The target is a cupin fold metalloprotein of the WbuC family.

Target sequence: MIKITDKLMNTLSSKAKTSVRKRCNYNFHNSNSDCIQRFLNVAEPDTYVRSHKHENPDKIEIFLILKGRVLVIEFDDDGKITDHIILDSEKGNNGVEISPKTWHSFIVLKEGSVLYEIKEGPYIMETDKIFAEWAPEEGTKEAQKFNEKILSNLKIHLS

Starting minibinder sequence: RREAVRRMNRVAESLDDDNYQLFLLLAAETVAAGEPLDVADYAGNPEAADIVRFLGKFSQDEIRDGLRDAVRRMAGRLQ

Modelled complex:
């Protein structure tokens, strides 16, 4: 039995706050070859997850909120928002499933946020993600402006 | 050569944080060695072996450029 506790999540949140990317994984699967990849994605508001899809191989992806607040966004091929939800277990928005071939990302709205992710495996680093051309590269000024524009368009404020 | 840096960066962006740090470490070790790392030396660590195999697709100069670009992105700055 592997337990997900406040102690574990708080330790991981401290790690995420000092990481370059302001996020970290805690993997429950044994290797990249596992057919079910399952992990905690622990992230801070400053993190930038470039909009991407899982295609060839196609993958279903599940996000469940355990702590904090996370905006999940889907886009069309032109980068226009087609759907969104603020995950917050205290308000009954507990999770989403993302279909294969769907452009998506998330924006962390509260410090110490924790997602439980489930994704089809195997994980192959060269083919796992297709990044959207309209989404800025990680580590750029444009990346932070991109997230700010999304929040502004949806009239959403950080906690 | 710019295409090689883009390929490396795309893979690096897809990695979780632990594997991203391992990618940077192995790229730095490859540059420091002046020659490709041997995949066989990492047989006990499949994640490292995969990264070493991927880096072996690039020249020393390309890996150095990719590492420099990654370090600049870690600092949160682009030129």

All structures and binding effects described here are predicted by computation, and none has been measured.

What do the binder mutations V11->I in helix 1 and G76->L and R77->L in helix 4 do together? The starting design has no reliable placement on the target, so the old residues have no known partners. The modelled interface deteriorates. This mutant also finds no settled position, leaving no contacts to explain the result, and the start remains the running best.

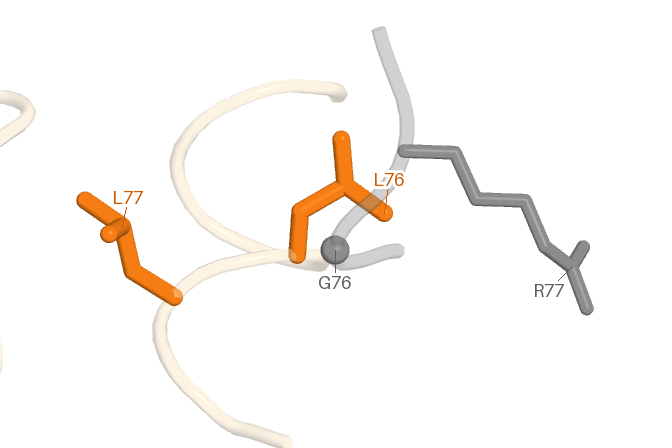
R77->L and G76->L, with the old binder laid onto the new pose and no target residue near enough to draw; close-ups show old side chains in gray, new ones in orange and target residues in blue. Dashes in these pictures mark polar contacts in a single prediction; the text goes by what most predictions agree on, which may be fewer bonds.

How does the binder respond to D17->P in helix 2 with E47->Q in helix 3? Neither acidic residue has a dependable target contact yet. Again the modelled interface deteriorates. The binding mode stays uncertain, so the effects of stiffening the backbone and removing negative charges cannot be separated.

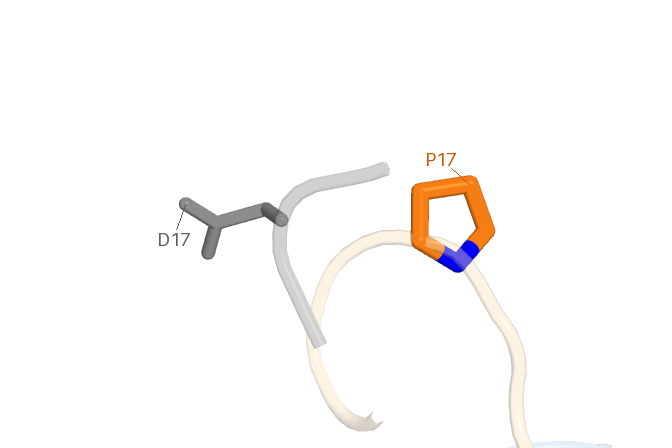
D17->P, with the old binder laid onto the new pose and no target residue within drawing range.

What comes of pairing R10->N in helix 1 with G76->L? Both old residues belong to a binder that is still unplaced. The modelled interface improves, and this mutant becomes the running best. A credible pose appears, with N10 against the target's F131 and L76 grazing its G139. A compact amide may fit beside F131 better than arginine, and leucine favors a helix more than glycine does, but neither mutation is tested alone.

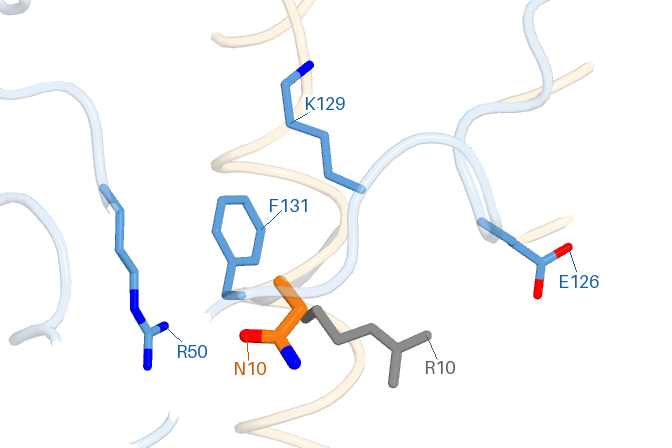
R10->N near the target's R50, E126, K129 and F131.

What happens with V5->R, S14->E and E47->D? V5 in helix 1 has no lasting target contact, and E47 only brushes the target's N32. S14, also in helix 1, hydrogen-bonds with the target's Y123, M125 backbone and K129, and rests against K129 and F131. The modelled interface deteriorates sharply, and the pose becomes unreliable. Crowding serine's site with a longer, charged side chain is a plausible cause, though the other mutations may contribute.

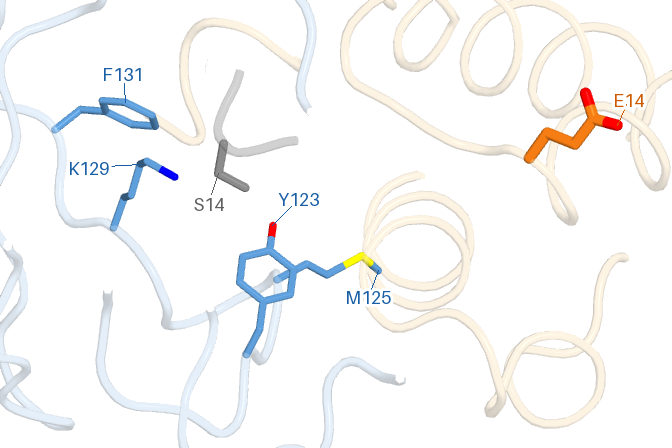
S14->E, laid onto the earlier pose, with the target's Y123, M125, K129 and F131.

What does V11->I do by itself? The valine lies against the target's M125 and E126. The modelled interface holds about level, so the running best stays. Isoleucine keeps both partners, suggesting room for the extra carbon. Elsewhere, the binder's E13 gains contact with the target's E137, while its S14 loses a hydrogen bond to the target's M125 backbone and its I51 loses touch with that residue.

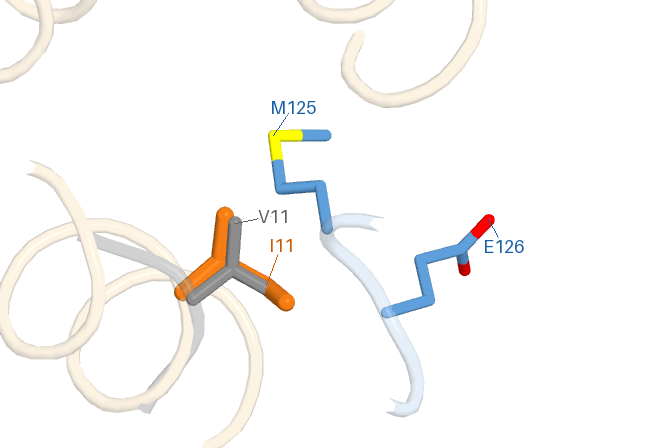
V11->I beside the target's M125 and E126.

How do E13->Q in helix 1 and D50->Q in helix 3 fare? E13 forms a salt bridge with the target's R50, lies against its F131 and E138, and has hydrogen bonds to R21 and the E138 backbone, despite sharing E138's charge. The binder's D50 just skims the target's N32 and M125. Here the modelled interface deteriorates. No dependable pose remains, possibly because neutral glutamine cannot keep the salt bridge, although D50->Q could share responsibility.

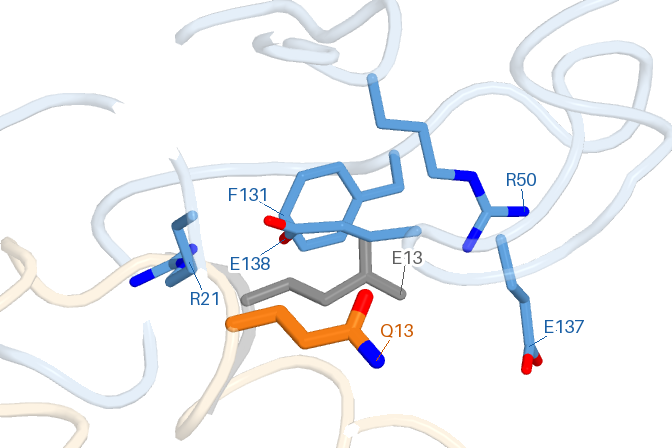
E13->Q among the target's R21, R50, F131, E137 and E138.

What follows from G66->F and R68->D in helix 4? Neither old residue makes a steady contact with the target. The modelled interface improves, and both mutations enter the running best. The new residues also stay off the target, though the binder's E13 now nestles against the target's R50. The contacts explain little, and the benefit may come indirectly through the binder's fold or charge.

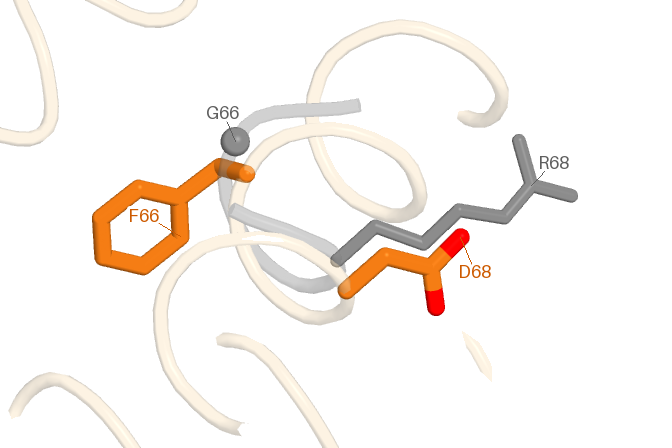
G66->F and R68->D, with no target residue close enough to draw.

What is the effect of S14->Y? In the running best, this serine touches the target's K129 and F131 and hydrogen-bonds to K129 through its own backbone. The result is a large deterioration in the modelled interface. The binder no longer has a convincing placement. Together with the earlier glutamate mutant, this suggests that position 14 has room only for a small side chain.

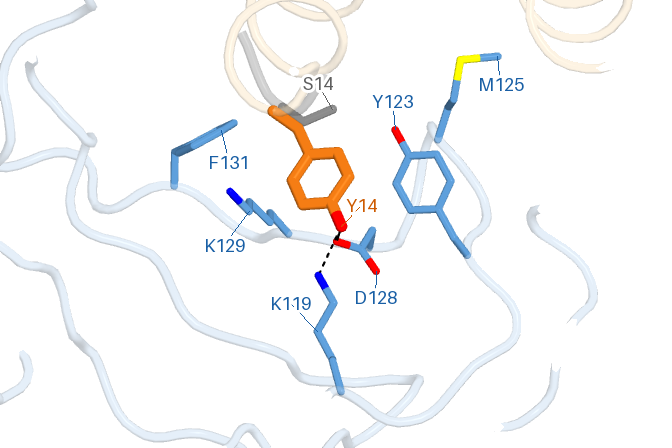
S14->Y amid the target's K119, Y123, M125, D128, K129 and F131.

What about R73->E in helix 4? The arginine lies along the target's E137 and G139, forming a salt bridge with E137 and a hydrogen bond to the E138 backbone. The modelled interface deteriorates severely, and confidence in the pose is lost. Glutamate cannot donate that hydrogen bond, and its negative charge is probably repelled by this acidic stretch.

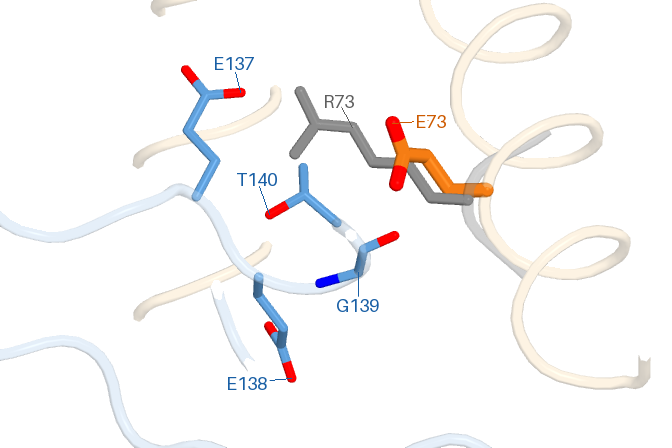
R73->E by the target's E137, E138, G139 and T140.

Where do D17->N and L76->R lead? D17 lightly touches the target's S19, R21, R23 and C24, while L76 now rests on its T140 and K141. A steep deterioration of the modelled interface follows. N17 keeps the same faint contacts, and R76 trades leucine's packing for a hydrogen bond to the target's G139 backbone. Losing a negative charge near two target arginines could be costly, as could placing a positive one near its K141.

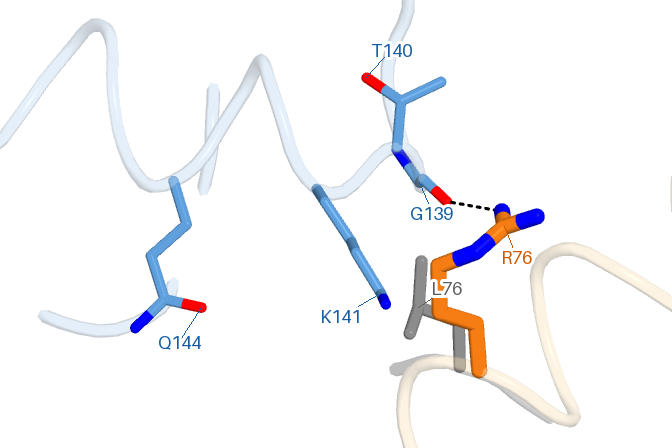
L76->R with the target's G139, T140, K141 and Q144.

And if D17->N is combined with E3->R in helix 1? E3 has no persistent target partner, and D17 sits at the edge of the target's S19, R21, R23 and C24. The modelled interface deteriorates greatly, this time with no trustworthy pose. Both mutants carrying N17 do badly, which hints that the aspartate's charge matters, but each also carries a second mutation.

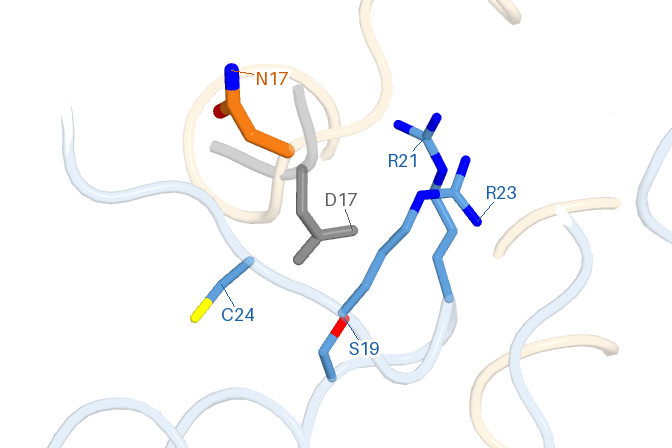
D17->N, laid onto the earlier pose, near the target's S19, R21, R23 and C24.

How does the design take L15->F with R73->H? L15, in the loop after helix 1, leans on the target's Y123 and M125, and its backbone hydrogen-bonds to the target's R21. R73 holds the target's E137 to G139 stretch. The modelled interface deteriorates heavily, and the placement becomes doubtful. Histidine is short and mostly neutral, so it probably cannot keep the salt bridge, and the bulkier F15 may add to the damage.

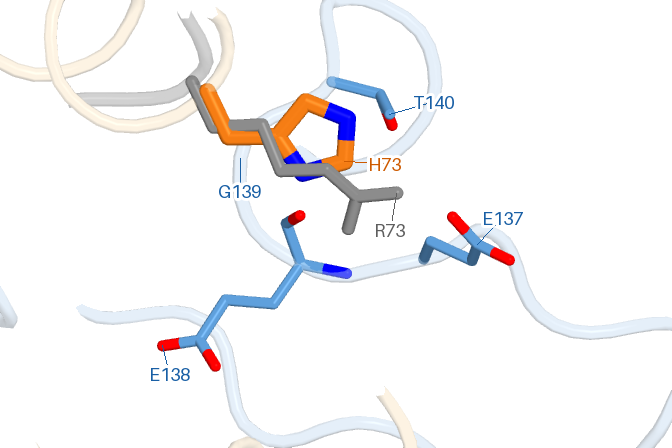
R73->H near the target's E137, E138, G139 and T140.

What does I51->L in helix 3 change? The isoleucine touches the target's M125. The modelled interface deteriorates by a wide margin, leaving the pose unresolved. One packing contact hardly explains so much, but leucine branches at a different carbon and may disturb the fit against M125 or within the binder.

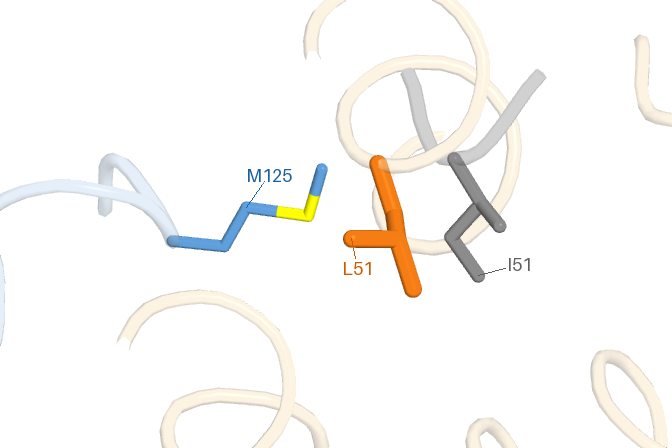
I51->L, laid onto the earlier pose, beside the target's M125.

What happens with R73->Q? The arginine supplies the salt bridge to the target's E137, the hydrogen bond to its E138 backbone, and packing against E137 and G139. Once more the modelled interface deteriorates sharply. Q73 retains only the contact with G139. With glutamate, histidine and glutamine mutants all faring badly, this site appears to need arginine's combination of reach and positive charge.

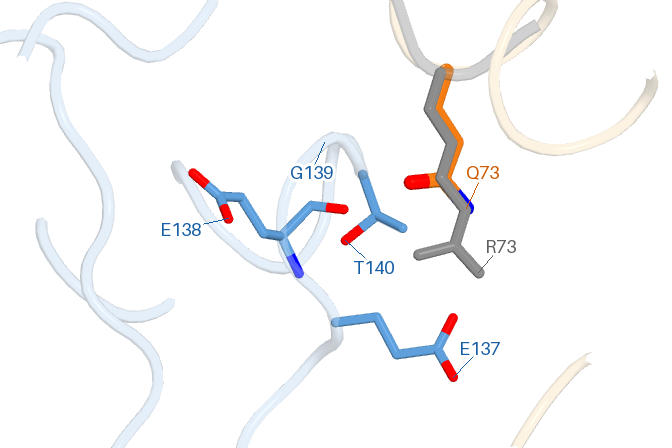
R73->Q alongside the target's E137, E138, G139 and T140.

What does L15->F do alone? Leucine contacts the target's Y123 and M125, with a backbone hydrogen bond to its R21. The modelled interface deteriorates, though less than when R73->H is also present. Phenylalanine keeps those contacts, and the binder gains a salt bridge from R7 to the target's E126 and a hydrogen bond from S14 to its Y123. However, the binder's E13, S14 and I51 lose packing against the target's R50, F131 and M125 respectively, so the ring may nudge its neighbors out of place.

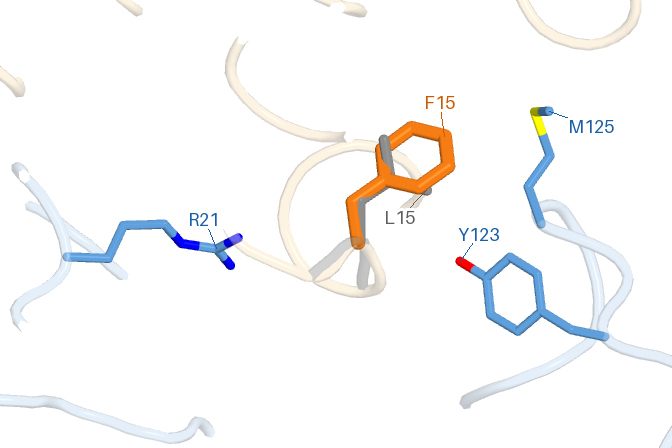
L15->F with the target's R21, Y123 and M125.

How does R77->L play out on the running best? This helix 4 arginine lies against the target's V20, E138 and G139 and forms a salt bridge with E138. The modelled interface improves, and L77 is carried forward. Leucine keeps all three packing partners without the salt bridge, while the binder's L15 loses touch with the target's Y123. A nonpolar side chain probably suits V20 better. The same mutation was in the unsuccessful first mutant, so context seems to matter.

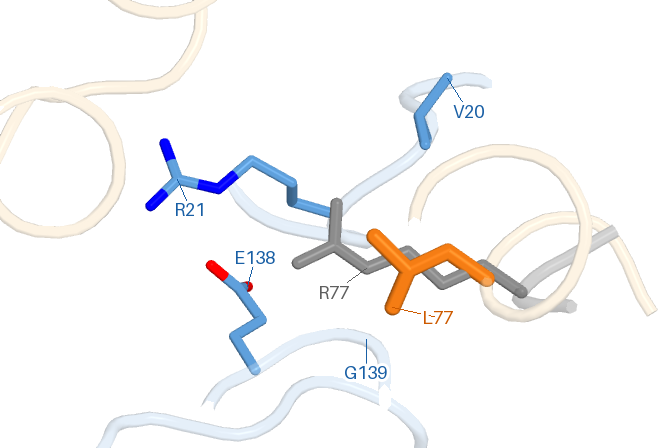
R77->L against the target's V20, R21, E138 and G139.

What do E3->R, N9->Q and V11->I, all in helix 1, do together? E3 and N9 have no steady target contacts, while V11 meets the target's M125 and E126. The modelled interface improves, and all three join the running best. R3 stays off the target, Q9 brushes its E137 and E138, I11 keeps valine's partners, and the binder's D17 gains a hydrogen bond to the target's S19. V11->I alone was neutral earlier, and no single mutation can be credited here.

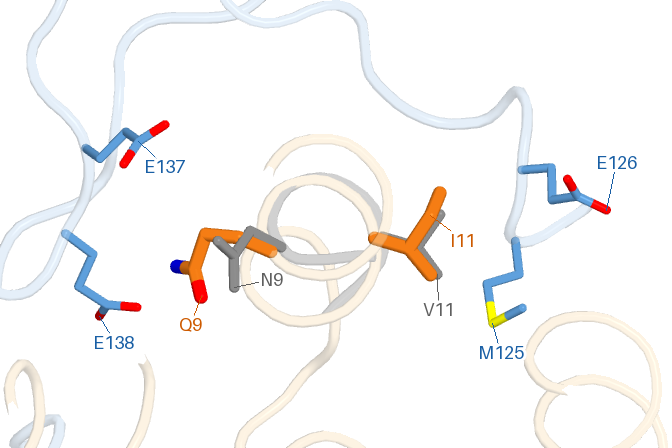
V11->I and N9->Q near the target's M125, E126, E137 and E138.

This mutant is the best overall. It carries E3->R, N9->Q, R10->N, V11->I, G66->F, R68->D, G76->L and R77->L, and its modelled interface is confidently placed and far better than the start's.

Final sequence: RRRAVRRMQNIAESLDDDNYQLFLLLAAETVAAGEPLDVADYAGNPEAADIVRFLGKFSQDEIRDFLDDAVRRMALLLQ

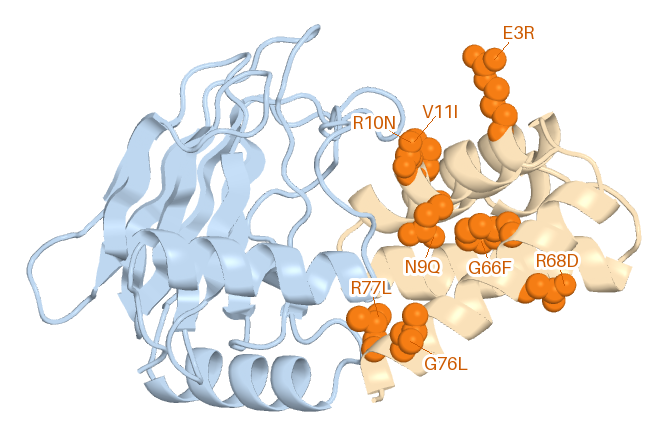
The whole final complex, with the target pale blue, the binder pale orange and side chains that differ from the start as orange spheres.

So what does this target want from a binder? Around helix 1 and the following loop, the predictions favor asparagine at 10 and glutamate at 13 to engage the target's R50 and F131, and a small serine at 14 against its K129 and F131. The target's M125 is covered by valine or isoleucine at binder position 11, leucine at 15 and phenylalanine at 54, and isoleucine is preferred to leucine at 51. The binder's D17 hydrogen-bonds to the target's S19, while its D18 and K57 pair with the target's K15 and E126, although those two salt bridges are untested.

In helix 4, the predictions favor arginine at 73 for the target's E137, and leucines at 76, 77 and 78 over its V20, G139 and T140. They argue most clearly against bulk at 14, phenylalanine at 15, leucine at 51 and giving up the arginine at 73. Neutralizing E13 or D17 and putting arginine at 76 also look unfavorable, though that evidence comes only from combined mutations.